Biochemist: Which surface does the binder cover on our target, a DUF2325 domain-containing protein from Bacillaceae? Here are the sequences.

Target: MNNTKKTIAIIGGDNKRTIEKLAKREGVNVLHHDGHVKGGGNRTLYKKYVRKADVVIILQGACCHESMYAMKDLCNVYSKPIDYQEGRGITGAFSKAVTLLSA

Starting minibinder: GLLKRIKRLKKEYKELKKKIKKKGESKLLFAAKLIFIAIREMEREYRKVKKKGKKSKKARKRAIKKLRRELKELERFLKKIIKKLKKIKN

Structural biologist: A largely hydrophobic patch formed by two target helices, one bearing L22 and E26, the other F94 and V98, along with nearby I8 and V28. The binder's second helix lies across it, with the first and third helices at the edges. All structures and binding outcomes here are predictions, with no affinity measurements behind them.

Biochemist: How would L to V at binder position 74 change the predicted interaction with the target?

Structural biologist: It likely wouldn't change it. L74, on the third helix, only grazes the target's T91 and S95, and the shorter valine rests against T91. Such a peripheral leucine seems to have little to lose, so we keep the starting design.

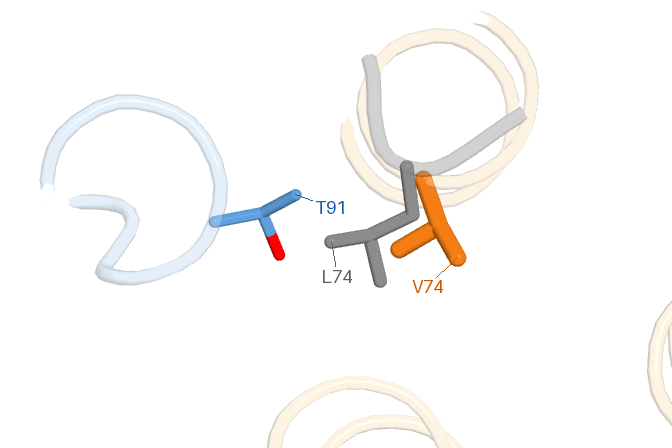
L to V at position 74 near T91, with the old binder side chain gray, the new one orange and the target blue. The close-ups each come from a single predicted structure, whose polar contacts are dashed; the text follows the consensus of the predictions, so the two can differ.

Biochemist: Could K to E at position 33 cost the binder some of its grip?

Structural biologist: No, the predicted grip stays about as before. K33, on the second helix, hydrogen-bonds to the backbone of target E26 and lies against E26 and V28. Glutamate keeps only the V28 contact. Meanwhile binder F30 reaches target D54, and binder E41 trades I19 for L22 and I90, which may compensate. Lysine stays.

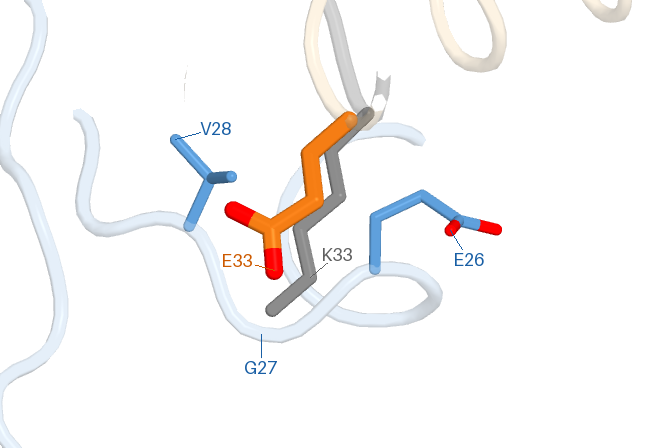
K to E at position 33, with target E26, G27 and V28.

Biochemist: Is the variant with F to Y at position 30 predicted to bind weaker than the running best, or stronger?

Structural biologist: Much weaker, most likely. F30, early in the second helix, nestles among the target's K6, V28, V55 and L101. With tyrosine, no reliable bound arrangement emerges. I infer that this mostly nonpolar site lacks the room or a bonding partner for the added hydroxyl.

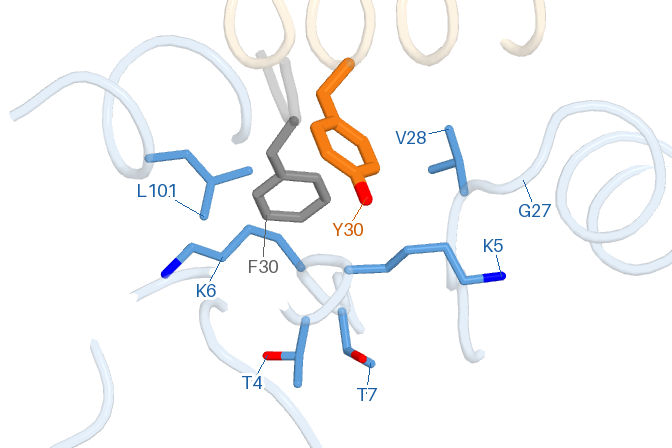
F to Y at position 30, with target residues including K6, V28 and L101.

Biochemist: What would F to D at position 36 do to the interaction?

Structural biologist: It is predicted to weaken it greatly. F36, on the second helix, leans on target E26, and the aspartate variant has no convincing placement. Putting a negative charge beside that glutamate is a plausible cause, so phenylalanine remains.

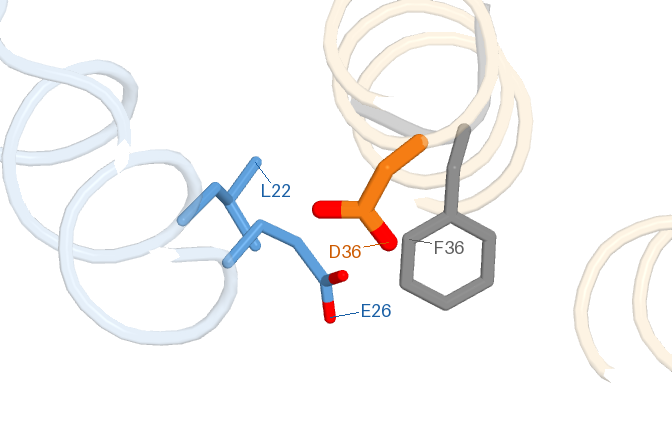
F to D at position 36, overlaid on the earlier pose beside target L22 and E26.

Biochemist: Could the grip suffer from combining F to H at position 30, K to Q at 33, R to Y at 40 and E to T at 45?

Structural biologist: Yes, the modelled grip loosens drastically, leaving the binder's position uncertain. All four sit on the second helix. Besides the F30 and K33 contacts, this alters R40, which touches target L22 near the like-charged R25, and E45, which has no lasting partner. Polar histidine at 30 is a suspect, given the tyrosine result, but this variant cannot assign blame.

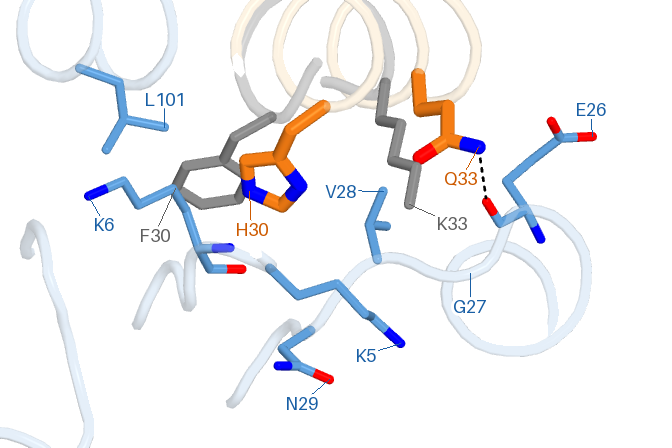
F to H at position 30 and K to Q at 33, with target residues including K6, E26, V28 and L101.

Biochemist: Is Y to R at position 13 expected to give weaker or stronger binding?

Structural biologist: Probably neither; roughly equal. Y13, on the first helix, rests against target E26 and hydrogen-bonds to it. Arginine forms a salt bridge instead, while binder K33 loses its bond to the E26 backbone. One polar pairing apparently substitutes for another, and we keep tyrosine.

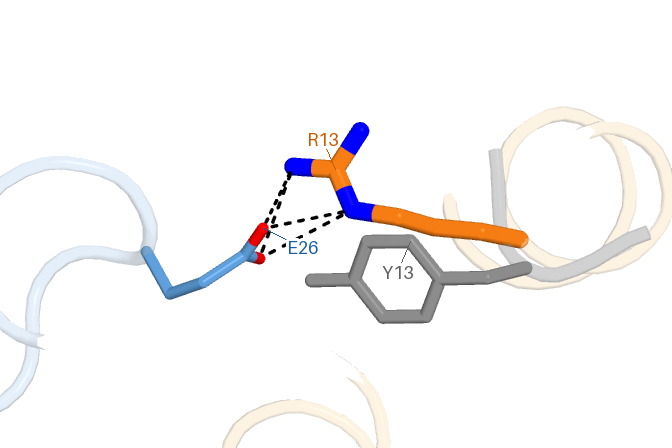
Y to R at position 13, beside target E26.

Biochemist: How would F to R at position 77 affect the interaction?

Structural biologist: It would be expected to weaken it severely. F77, on the third helix, covers the target's S95 and V98, and with arginine the complex is no longer credibly modelled. A charged group is presumably a poor cover for V98's hydrophobic surface.

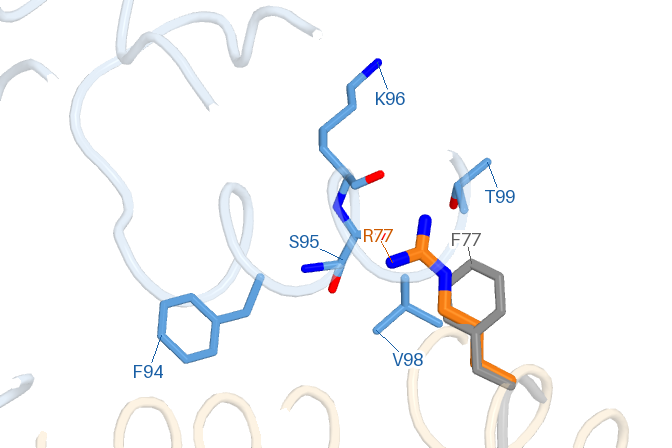
F to R at position 77, overlaid on the earlier pose near target S95, V98 and T99.

Biochemist: Could L to G at position 34 loosen the binder's hold?

Structural biologist: Yes, the predicted hold largely gives way. L34 reaches from the second helix to target I8, F94 and V98, at the heart of the patch. The glycine variant finds no dependable fit, probably because it leaves that space empty. Glycine may also destabilize the helix.

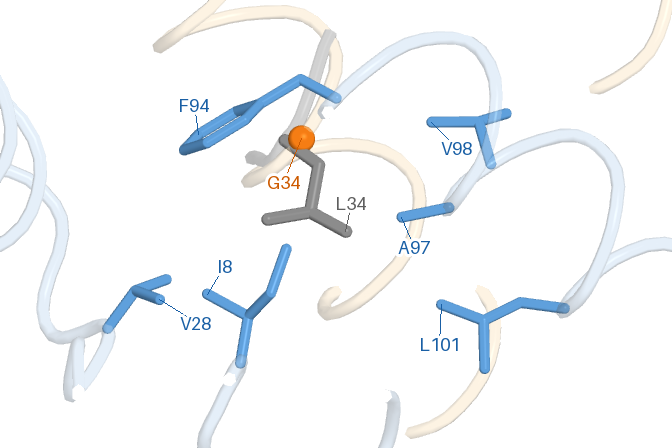
L to G at position 34, overlaid on the earlier pose among target I8, F94 and V98.

Biochemist: Would the variant with S to A at position 26 be expected to bind weaker than the running best, or stronger?

Structural biologist: About equally, most likely. Binder S26, at the start of the second helix, touches target N2. Alanine has no persistent partner, while binder E41 picks up target I90. That outlying N2 contact looks dispensable, but with no gain, serine stays.

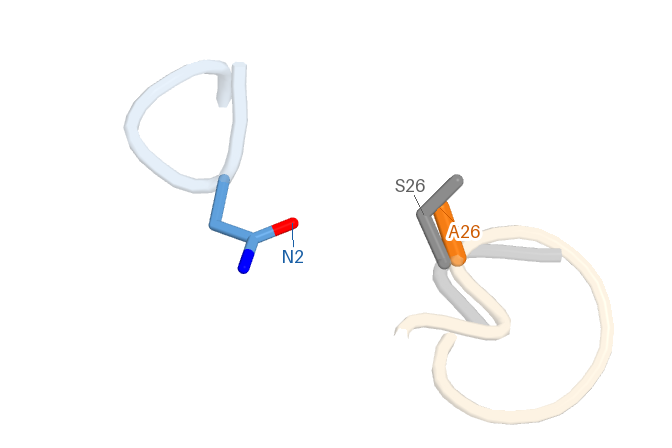
S to A at position 26, near target N2.

Biochemist: How would the interaction respond to K to R at position 14, I to Y at 37, F to Q at 77 and K to R at 84 together?

Structural biologist: It is predicted to weaken sharply, with no trustworthy complex. K14 on the first helix makes no regular contact, and K84 on the third just brushes target S102. But I37, mid-second helix, is enclosed by the target's L22, A23, E26, V28 and F94. Tyrosine could crowd that pocket, and glutamine at 77 puts a polar group over V98. Either or both could be responsible.

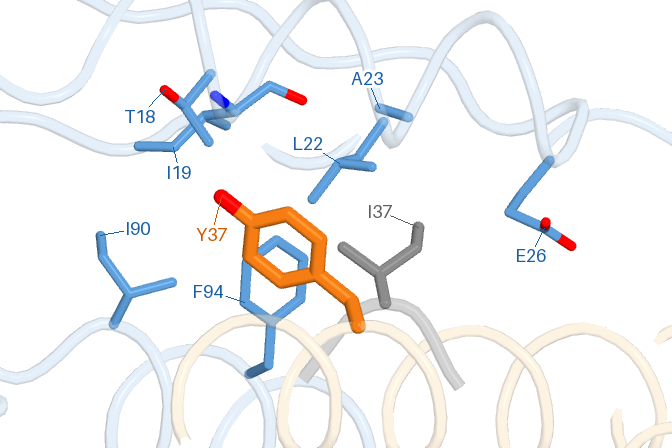
I to Y at position 37, with target residues including L22, A23, E26 and F94.

Biochemist: Could L to A at position 34 cost some grip?

Structural biologist: Yes, a great deal in the prediction, which again finds no clear way to dock. Alanine favors helices, so backbone flexibility alone is unlikely to explain the glycine result. Both variants suggest that leucine's bulk is needed to reach target I8, F94 and V98.

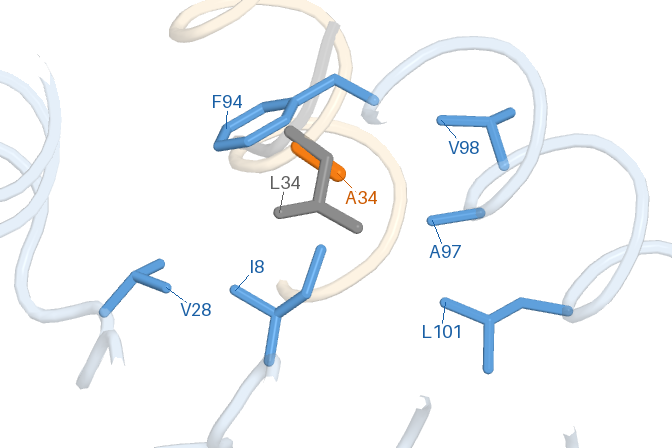
L to A at position 34, overlaid on the earlier pose among target I8, F94 and V98.

Biochemist: With K to Q at position 33 alone, is the predicted binding weaker or stronger?

Structural biologist: Stronger, most likely, and this becomes the running best. Glutamine retains lysine's hydrogen bond to the target E26 backbone and its packing against E26 and V28, while binder F30 adds target T7 and D54. Unlike glutamate, the amide can still donate that bond, and it may be easier to bury than lysine's charge. So this mutation alone probably doesn't explain the earlier combination's loss.

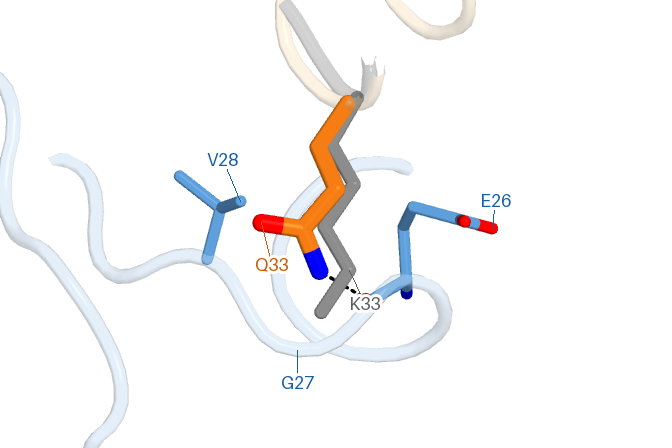
K to Q at position 33, with target E26, G27 and V28.

Biochemist: How would F to L at position 77 change the interaction?

Structural biologist: It would strengthen it, by prediction, so leucine joins Q33 in the running best. Here F77 touches target S95, V98 and T99; leucine keeps the first two. Elsewhere, binder A31 meets L101, E70 meets T91 and K84 meets S102. Leucine is hydrophobic where arginine and glutamine are not, and its smaller size may let the helices settle closer.

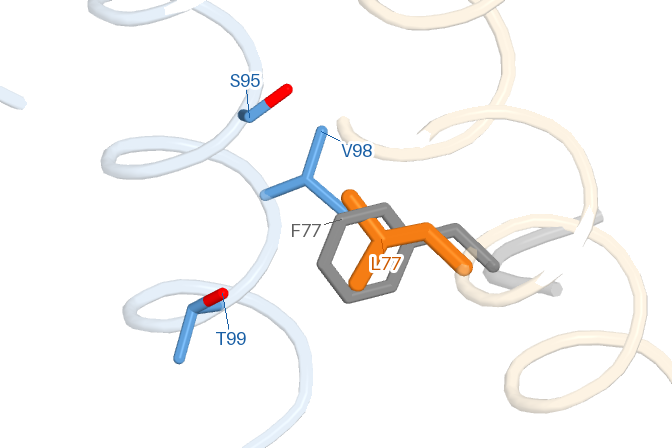
F to L at position 77, with target S95, V98 and T99.

Biochemist: Could the binder lose grip with K to E at position 10, F to G at 36, E to D at 41 and L to N at 74?

Structural biologist: No, the predicted grip tightens, and all four enter the running best. On the second helix, E41 touches target I19, whereas the shorter D41 lies against L22 and I90 and hydrogen-bonds to both the backbone and side chain of T91. N74 swaps leucine's T91 contact for a hydrogen bond to S95. Position 10, on the first helix, has no steady contact either way. G36 only skims E26, suggesting that aspartate's trouble there was its charge more than the missing ring. The new hydrogen bonds may outweigh F30's lost contacts with target T7 and I8, but no mutation can be credited individually.

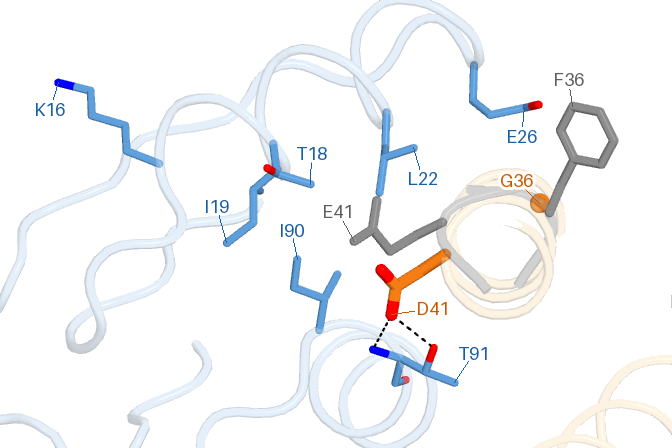
E to D at position 41 and F to G at 36, with target residues including L22, E26, I90 and T91.

Biochemist: Is the variant with I to T at position 37 predicted to bind weaker than the running best, or stronger?

Structural biologist: Far weaker, most likely, with no well-defined binding mode. Threonine is branched like isoleucine, but smaller and polar. It probably underfills the pocket lined by target L22, A23, V28 and F94 and buries a hydroxyl there. Isoleucine stays.

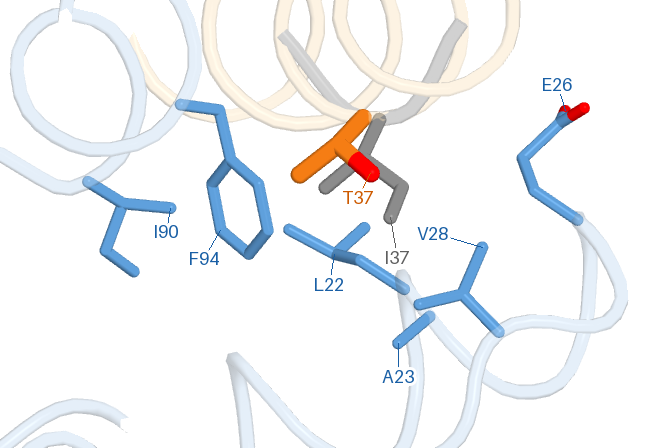
I to T at position 37, overlaid on the earlier pose among target L22, A23, V28 and F94.

Biochemist: What would A to E at position 31 do to the interaction?

Structural biologist: It would weaken it substantially in the model, which cannot place this variant with confidence. A31, on the second helix, makes only glancing contact with target V98, so its contacts alone don't explain this. Perhaps a longer, charged side chain cannot fit beside V98 and L101.

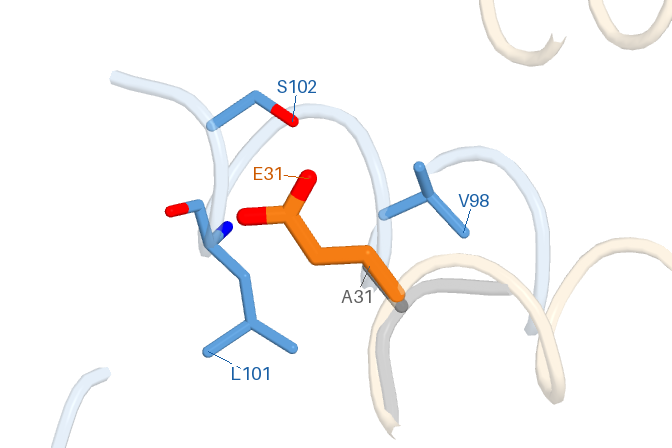
A to E at position 31, overlaid on the earlier pose near target V98, L101 and S102.

Biochemist: Which design comes out best overall?

Structural biologist: The one carrying E10, Q33, G36, D41, N74 and L77. It has a confidently modelled interface and is predicted to bind far better than the start.

Its sequence: GLLKRIKRLEKEYKELKKKIKKKGESKLLFAAQLIGIAIRDMEREYRKVKKKGKKSKKARKRAIKKLRRELKENERLLKKIIKKLKKIKN

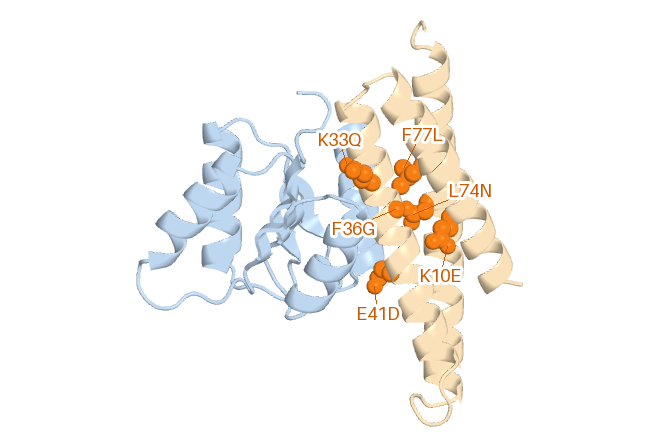
The final complex, with the target pale blue, the binder pale orange and the changed side chains as orange spheres.

Biochemist: So what does this target want from a binder?

Structural biologist: The predictions favor a well-fitted hydrophobic core: binder F30 against target V28, V55 and L101, L34 against I8, F94 and V98, I37 between L22 and F94, and leucine at 77 over V98. Around it they favor hydrogen bonds, from a neutral glutamine at 33 to the E26 backbone and, with evidence only in combination, from D41 to T91 and N74 to S95. Binder Y13 and K17 pair with target E26, and positions 13, 26 and 74 tolerate some change. The predictions argue against shrinking 34, adding polarity at 30, 37 or 77, and placing an acidic side chain at 31 or 36.